Designing a minibinder against Campylobacter cytolethal distending toxin C

The target is cytolethal distending toxin C from Campylobacter: MKALAIIFLFVSISFANENITDAFQIRNANTGIPINIKRFSGQFNYQNWFLNDLGVDPKIKKVDKFSNSFPFGYVQFQVAADVKMCLQIAPSGFLALKNCKQDYDSGEFETIFQIIPTSSGAMQLRSLVLKTNECLGTFENPNVPIEDRVGLVRCVLEFFVDIEPKQLFVFSPPLSEAKVIR

The starting design is a 67-residue minibinder: MKELTKKEEELQHLMFNVPGNKIVNYFRGRFFLFDIDDFDPEGEILTEKEVKEKYPEFYKEYKKLKK

Predicted complex (target, then binder):
């Protein structure tokens, strides 16, 4: 009985560990709007994300011109609708989706971000698309759908300076069992 | 160019309504046309010549900011 109980315990721990990962929304602190890539033609699952933690990946760090200024690991945000696809800075400068592995392998790094913590508990989301000092931030333009009003702005390097909410983000619970509002 | 200048940041937020319920913008050396009713973040690439001919008021403002 002792050997069977030990084996059962290990199996239980393994299954629990595999089921801990939850999706989340990425909300802008200024607008409160979650990042949503296919809001018109897609499902709510295009605003839920999983974190792919790449750590201090040497391939990315090698080309990151600001790696010494931002001593954090690198991440991708996998969309819950299709975990092979990651949040991307498209060639237009708007947010889109791109195959996570293809982007990493090519070295384009349009899907690579850093999470930069701030004292407020919100975060800056630094993009590696330019390999320099650019973060996500919202802008005001009534001609652009509100969910798509995200572009690139300079990151704030000073940790003790107030950062405008337009370039701050928070993770919030996923939209998974809520009734769709028509 | 690898990093955005201050003027390039201003340009990516410069967008004009144009006929057909569309928006024209500029990002990193390219012009894009978007449909407001069916917004695709990849957009449609336009040449500078097309923008100058079809959207002269946007082109004028782009030239002011490009400097």
């Amino acid at each position: 009985m002792k050997a069977l109980a030990i084996i059962f315990l290990f199996v239980s721990i393994s299954f629990a560990n595999e089921n801990i990962t939850d999706a989340f929304q990425i909300r802008n602190a200024n607008t409160g709007i979650p990042i949503n890539i296919k809001r018109f033609s897609g499902q709510f699952n295009y605003q839920n994300w999983f974190l792919n933690d790449l750590g201090v990946d040497p391939k990315i760090k090698k080309v990151d011109k600001f790696s010494n200024s931002f001593p954090f690991g690198y991440v991708q945000f996998q969309v819950a609708a299709d975990v092979k696809m990651c949040l991307q800075i498209a060639p237009s400068g708007f947010l889109a989706l791109k195959n996570c592995k293809q982007d990493y392998d090519s070295g384009e790094f349009e899907t690579i971000f850093q999470i930069i913590p701030t004292s407020s508990g919100a975060m800056q989301l630094r993009s590696l698309v330019l390999k320099t000092n650019e973060c996500l931030g919202t802008f005001e333009n009534p001609n652009v759908p509100i969910e798509d009003r995200v572009g690139l702005v300079r990151c704030v390097l000073e940790f003790f300076v107030d950062i405008e909410p337009k370039q701050l983000f928070v993770f919030s619970p996923p939209l998974s069992e809520a009734k769709v509002i028509r | 160019m690898k990093e955005l200048t201050k003027k390039e940041e201003e340009l990516q937020h410069l967008m004009f309504n144009v006929p057909g319920n569309k928006i024209v913008n500029y990002f990193r050396g390219r012009f894009f046309l978007f449909d407001i009713d069916d917004f695709d973040p990849e957009g449609e690439i336009l040449t500078e010549k097309e923008v100058k001919e079809k959207y002269p008021e946007f082109y004028k403002e782009y030239k002011k900011l490009k400097k």

At the centre of the site, the binder's second and third strands face target P91, S92, G93 and F94. Its first helix lies along target F139 and L152 to R154, and its N-terminal loop reaches target L130 to E134. Binder residues 15, 17 and 23 meet the target loop that carries N143 and V144.

Every structure and outcome here is computed, reflecting how good an interface is predicted to be, and none has been checked by experiment. Mutations are always in the binder, and each step starts from the best design so far, which we call the current lead.

1. We begin with L4Q, in the N-terminal loop, where leucine rests against target L130 and makes a backbone hydrogen bond to target R154. Does this version improve on the starting design? No, predicted binding is on a par, so we keep leucine. Glutamine preserves the hydrogen bond but gives up the contact with target L130. A backbone bond needs no particular side chain, which may be why the swap is tolerated.

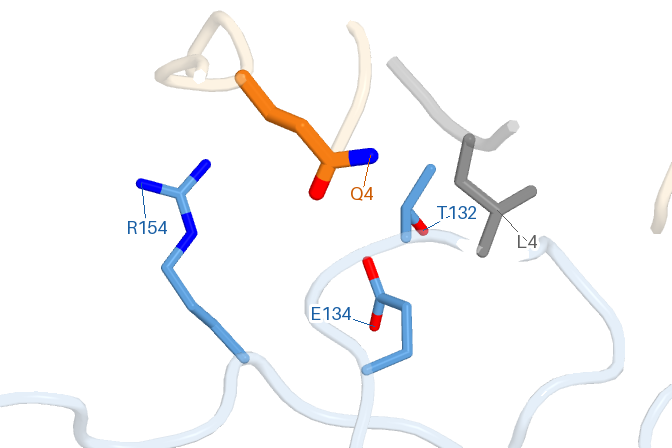
L4Q is shown near target T132, E134 and R154, with the old side chain in gray, the new one in orange and target residues in blue. These views use one predicted model apiece and draw its polar contacts as dashes; some don't hold up in repeat predictions, and the text doesn't count them.

2. H13L/P41Y changes a helix histidine that touches target F139, and a loop proline that lies against target L95 and A96 while its backbone bonds to target S92. Suppose I say this makes a better binder: do you agree? You should disagree, since it is predicted to bind worse. L13 still reaches target F139, but Y41 finds no lasting partner. The compact, rigid proline may hold its loop against the target, though we cannot separate the two mutations.

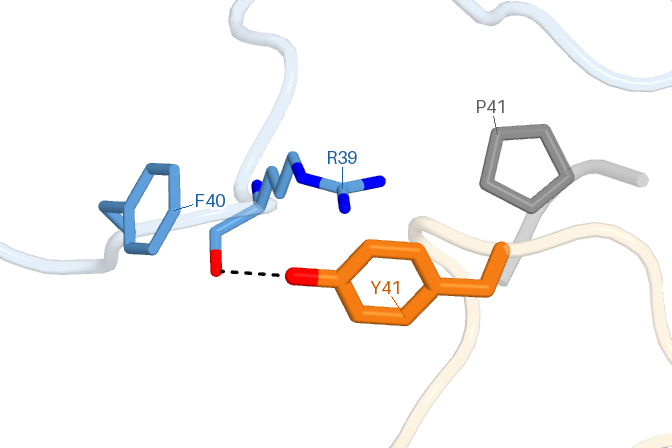
P41Y is shown with target R39 and F40.

3. T5W puts a large ring in the N-terminal loop, where threonine only grazes target R154. Is binding better afterward, or not? It is not; the prediction is worse. Tryptophan does lie against target R154, but binder E3 loses target T132 and binder L4 loses target L130. The bulk seems to gain a contact at its neighbours' expense.

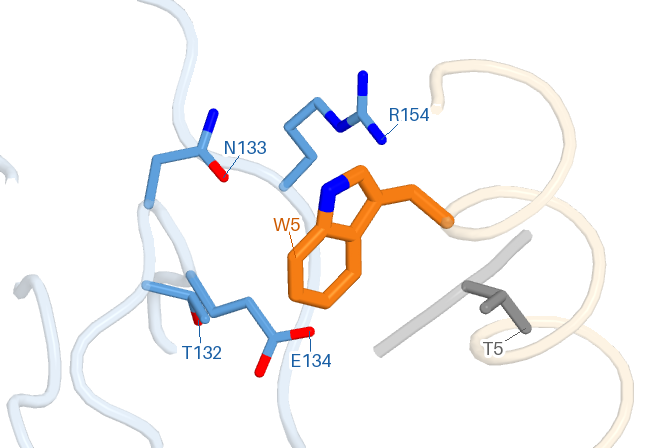
T5W is shown with target T132, N133, E134 and R154.

4. N25K lengthens a side chain on the second strand, where asparagine scarcely reaches target S92 and F94. Is binding gained or reduced? Gained, by the prediction, and this becomes the current lead. K25 hydrogen-bonds to the backbone of target S92 and lies against target F94. Lysine plausibly suits the spot because its hydrocarbon stem can cover an aromatic ring while its amine reaches a backbone carbonyl.

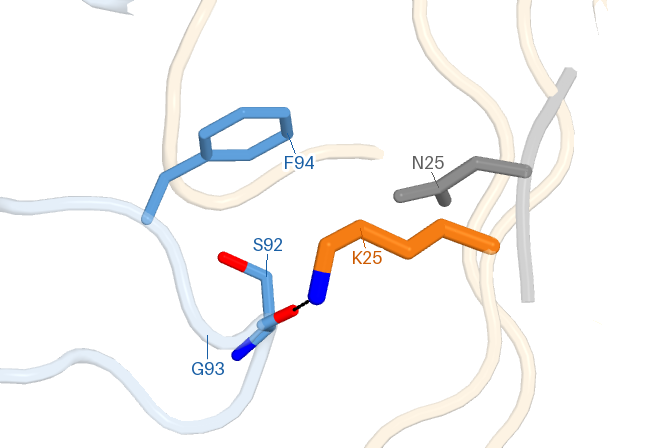
N25K is shown with target S92, G93 and F94.

5. M15L alters a loop methionine that touches target F94 and F139. What happens to binding if we go with it? Predicted binding gets weaker, and methionine stays. Leucine keeps target F94 and adds target V144 and a backbone hydrogen bond to target N141, but no longer reaches target F139. Binder I23 also loses target N143. With these neighbours, the shorter, branched side chain may fill the space less well.

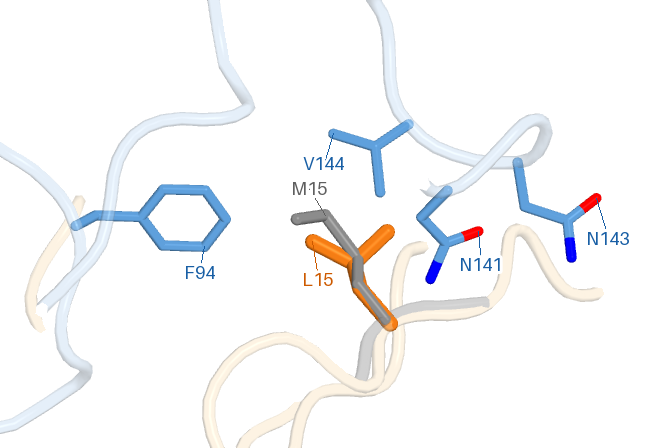
M15L is shown with target F94, N141, N143 and V144.

6. F39S replaces a loop phenylalanine that sits against target F94, P145 and D148. Can you tell me whether this improves on the current lead? No, predicted binding declines sharply. Serine only brushes target R39, the binder shifts on the target, and binder N17 loses its hydrogen bonds to target N141 and N143. The ring probably acts as a hydrophobic anchor that a small polar group cannot replace.

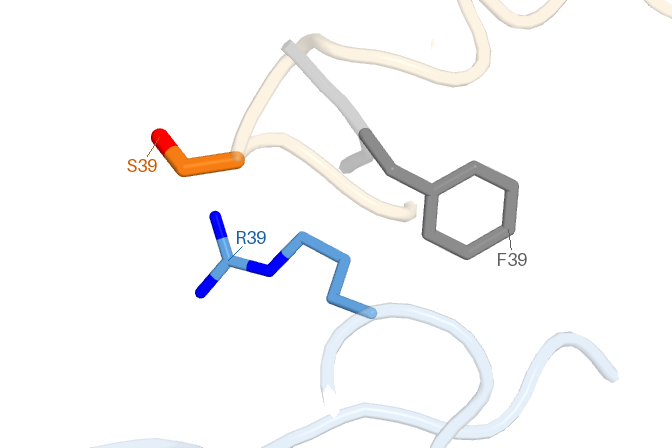
F39S is shown with target R39.

7. M1Y/M15L changes both the first residue, which touches target K65 and F66, and the loop methionine against target F94 and F139. Would you agree that this pair beats the current lead? The prediction disagrees: it binds worse. Y1 hardly meets target F66, and L15 touches only target V144. Both flexible methionines give way to residues that make less contact. Since M15L was already unfavorable alone, we cannot say what tyrosine itself costs.

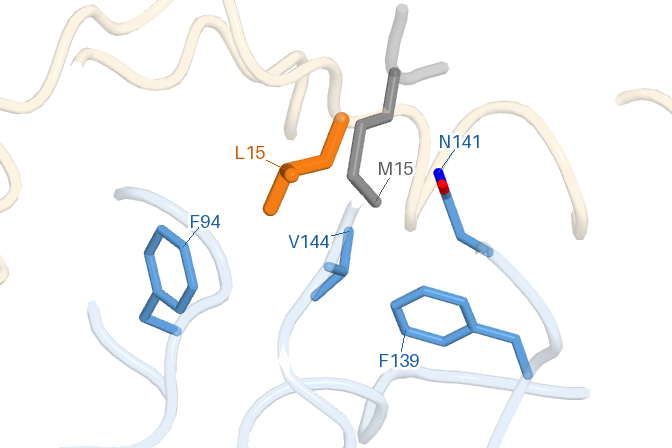
M15L is shown with target F94, F139, N141 and V144.

8. F32M is on the third strand, where phenylalanine covers target P91 and S92. Is binding better after this, or not? It is predicted to be far worse. Methionine touches the same two residues, so the contacts do not explain the loss. One possibility is that a flat aromatic face stacks on proline in a way that a flexible chain cannot.

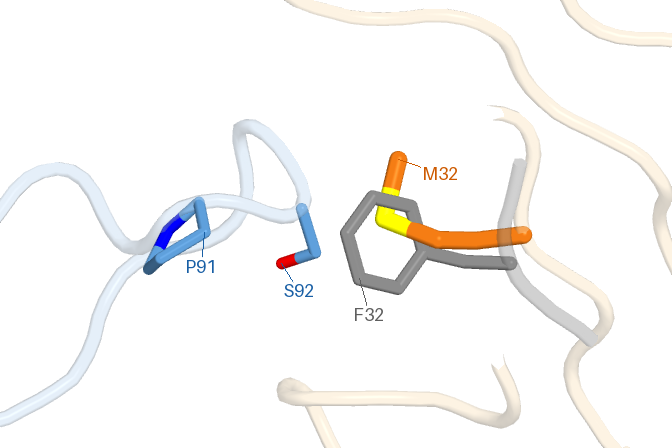
F32M is shown with target P91 and S92.

9. M15I/R28K replaces the methionine against target F94 and F139, along with a loop arginine that forms a salt bridge with target E110 and touches target V129 and L130. Do we gain binding or lose it? We lose predicted binding. I15 makes only glancing contact with target F139 and N141. K28 keeps target L130 and bonds to the backbone of target V129, but it lacks the salt bridge and sits near the like charge of target K131. Either poorer packing or less favorable charges could be responsible.

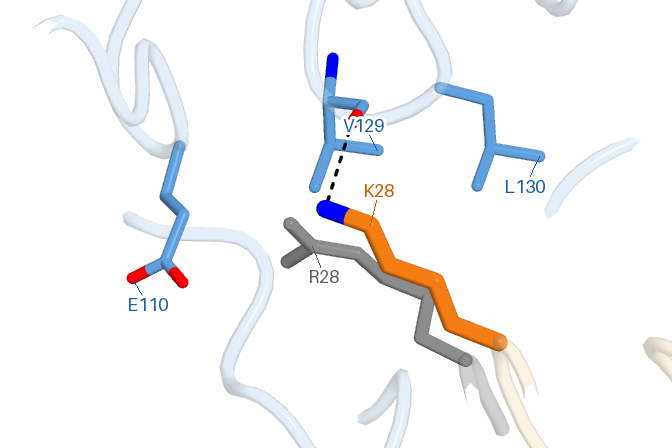
R28K is shown with target E110, V129 and L130.

10. M15L/I23W again changes the methionine against target F94 and F139, now with a second-strand isoleucine that touches target N143 and V144. What becomes of binding? It is predicted to improve, and both mutations enter the current lead. W23 spreads across target K38, F94, V144 and P145 and hydrogen-bonds to the backbone of target N143. L15 touches target F94 and V144, with backbone bonds to target N141 and N143. Because M15L alone weakened this same lead, the gain points to tryptophan, whose broad ring can span the patch while offering a hydrogen-bond donor.

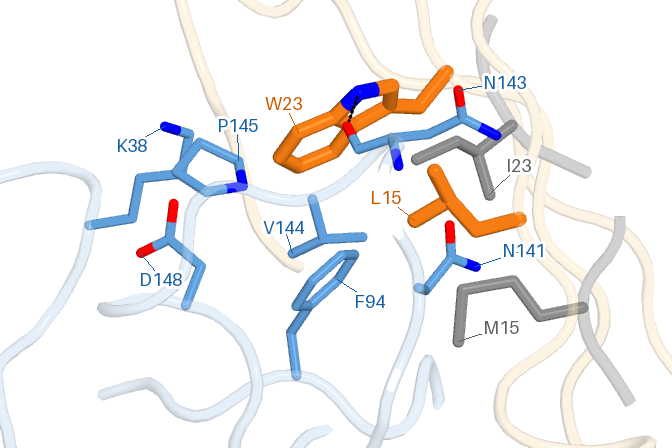
I23W and M15L are shown with target K38, F94, N141, N143, V144 and P145.

11. Q12V/W23I removes a helix glutamine that bonds to the backbone of target L152, and the tryptophan spanning target K38, F94, V144 and P145. Has binding improved over the current lead? No, the computed binding has declined. V12 trades the hydrogen bond for contact with target L130 and L152, while I23 reaches only target N143 and V144. Binder L15 also loses target F94. Losing the large ring is a likely cause, given the previous step, but valine may contribute.

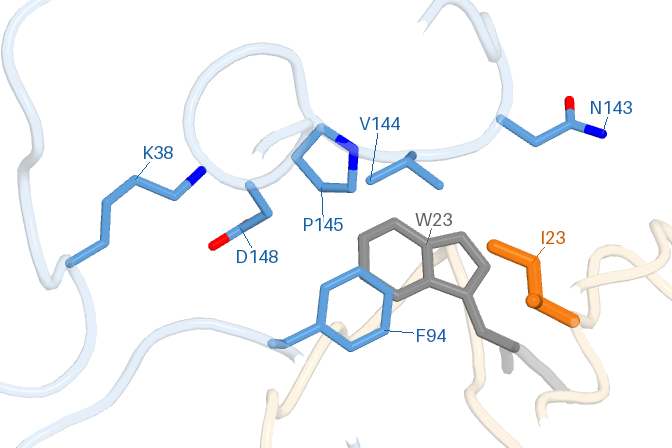
W23I is shown with target K38, F94, N143, V144 and P145.

12. F34N puts a small amide on the third strand, where phenylalanine lies against target S92 and F94. If I claim that this binds better, are you with me? You should not be, as it is predicted to bind far worse. N34 holds no steady contact, and binder W23 loses its hold on target N143, V144 and P145. The phenylalanine appears both to cover the target and to support the packing around it.

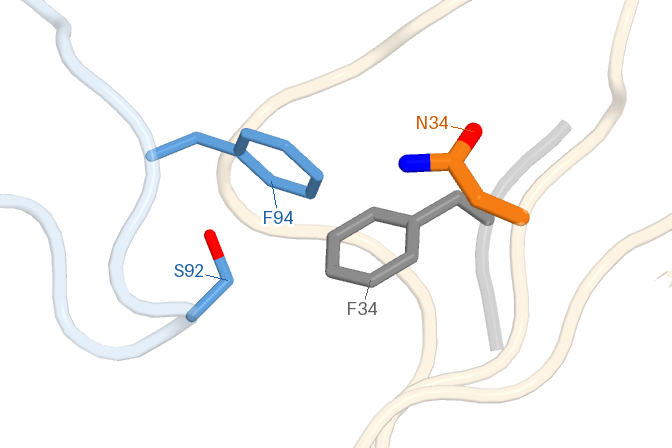
F34N is shown with target S92 and F94.

13. E9K reverses the charge of a helix glutamate that touches target V153 and forms a salt bridge with target K166. Is binding better, or not? Not better; it is predicted to be worse. K9 makes no lasting contact, and further away binder W23 loses target N143 and V144. A likely reason is that an attraction to target K166 has become a repulsion.

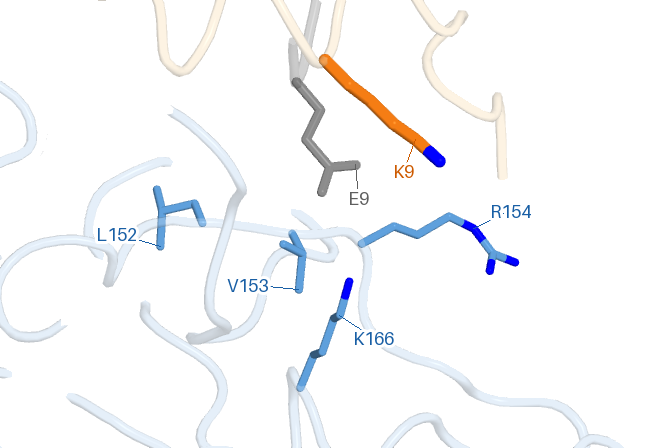
E9K is shown with target L152, V153, R154 and K166.

14. E9F/K25N replaces that same glutamate, the partner of target V153 and K166, and the lysine that meets target S92 and F94. Is binding gained or reduced? Greatly reduced, in the prediction. F9 lies against target E134 and V153 but cannot form a salt bridge. N25 keeps the bond to the backbone of target S92 but loses target F94. Either loss could matter, and this pair alone cannot apportion them.

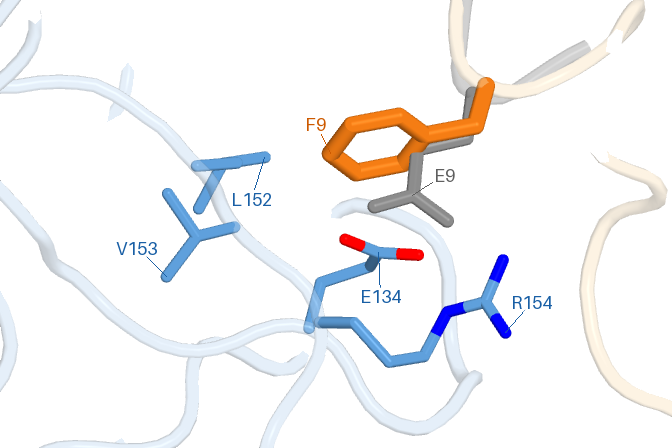
E9F is shown with target E134, L152, V153 and R154.

15. H13R/F34M changes the helix histidine, which touches target F139 and hydrogen-bonds with target N141 and L152, and the phenylalanine over target S92 and F94. What happens if we take both? Predicted binding gets much weaker. R13 keeps target F139 and L152 but loses the backbone bond to target N141, and binder Q12 and L15 lose their hydrogen bonds too. M34 retains both its partners. A need for a ring at position 34 would fit this result and F34N, although arginine may also disturb its neighbours.

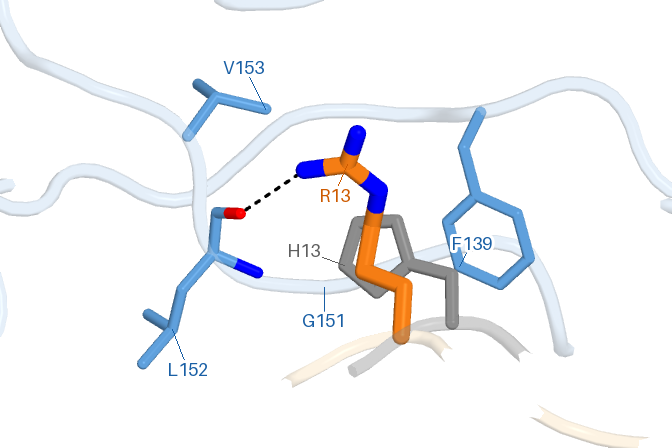
H13R is shown with target F139, G151, L152 and V153.

16. H13F changes only that histidine, with its contact to target F139 and its bonds to target N141 and L152. Would you say this version improves on the current lead? Yes, predicted binding improves, and we carry it forward. Phenylalanine gives up the bond to target L152, keeps the backbone bond to target N141, and lies against target F139, G151 and V153. This largely nonpolar patch seems to reward a larger hydrophobic ring more than a polar one.

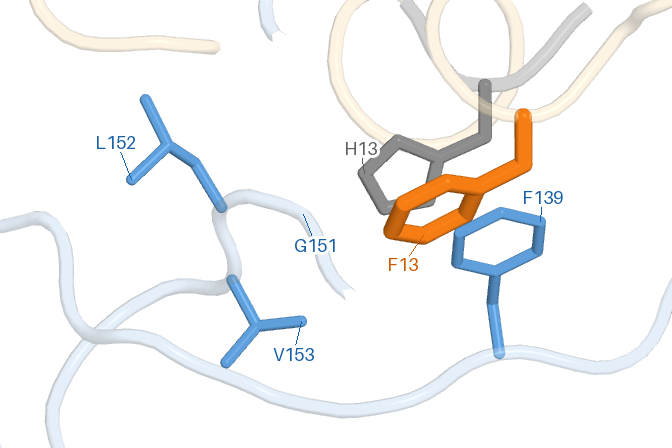
H13F is shown with target F139, G151, L152 and V153.

17. K25N, now by itself, shortens the lysine that bonds to the backbone of target S92 and rests on target F94. Someone calls this a better binder: agree or disagree? Disagree; it is predicted to bind far worse. Asparagine merely skims target F94, and no other contacts change. This supports the idea that lysine's reach matters, and suggests that K25N could account for much of the loss in step 14.

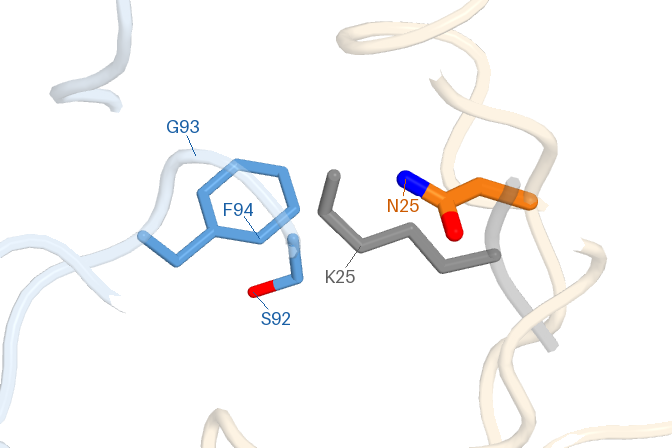
K25N is shown with target S92, G93 and F94.

18. R28K swaps one positive loop residue for another, where arginine now touches only target L130. Is binding better afterward, or not? Not better; predicted binding is about unchanged, and arginine stays. Lysine makes the same contact, presumably through a similar hydrocarbon stem. This casts suspicion on M15I in step 9, though the arginine in that earlier lead also had a salt bridge to lose.

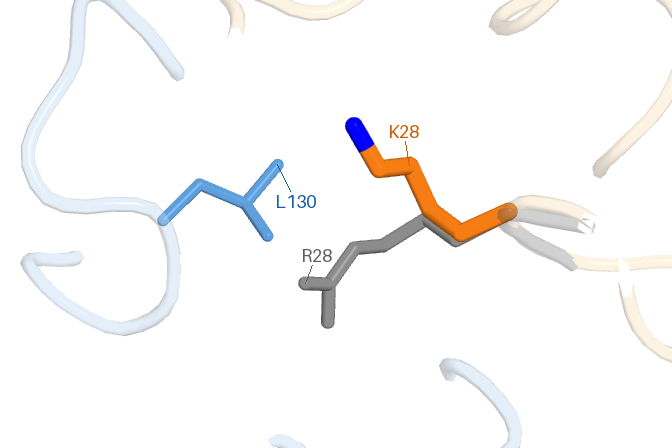
R28K is shown with target L130.

The best design overall carries H13F/M15L/I23W/N25K. Its interface is modelled with confidence, and it is predicted to bind far better than the starting design.

Its sequence is: MKELTKKEEELQFLLFNVPGNKWVKYFRGRFFLFDIDDFDPEGEILTEKEVKEKYPEFYKEYKKLKK

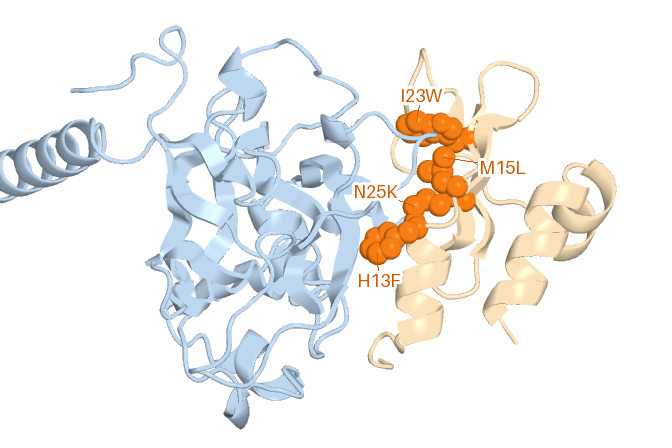
The final complex is shown with the target in pale blue, the binder in pale orange and the side chains that differ from the start as orange spheres.

So what does this target want from a binder? The predictions favor aromatic cover around target P91 to F94, supplied by binder F32, F34 and F39, with W23 extending it to target V144 and P145. They favor lysine at binder position 25, long enough to lie on target F94 and bond to the backbone of target S92. On the binder's helix, they favor phenylalanine at position 13, against target F139 and V153, and glutamate over lysine at position 9. Leucine at position 15 was part of an improvement only alongside W23, and was never shown to beat methionine there.

The predictions tolerate glutamine at binder position 4 and lysine at 28, without gain. They argue against small polar residues at 34 or 39, methionine at 32, asparagine at 25 and tryptophan at 5, and less certainly against replacing binder P41.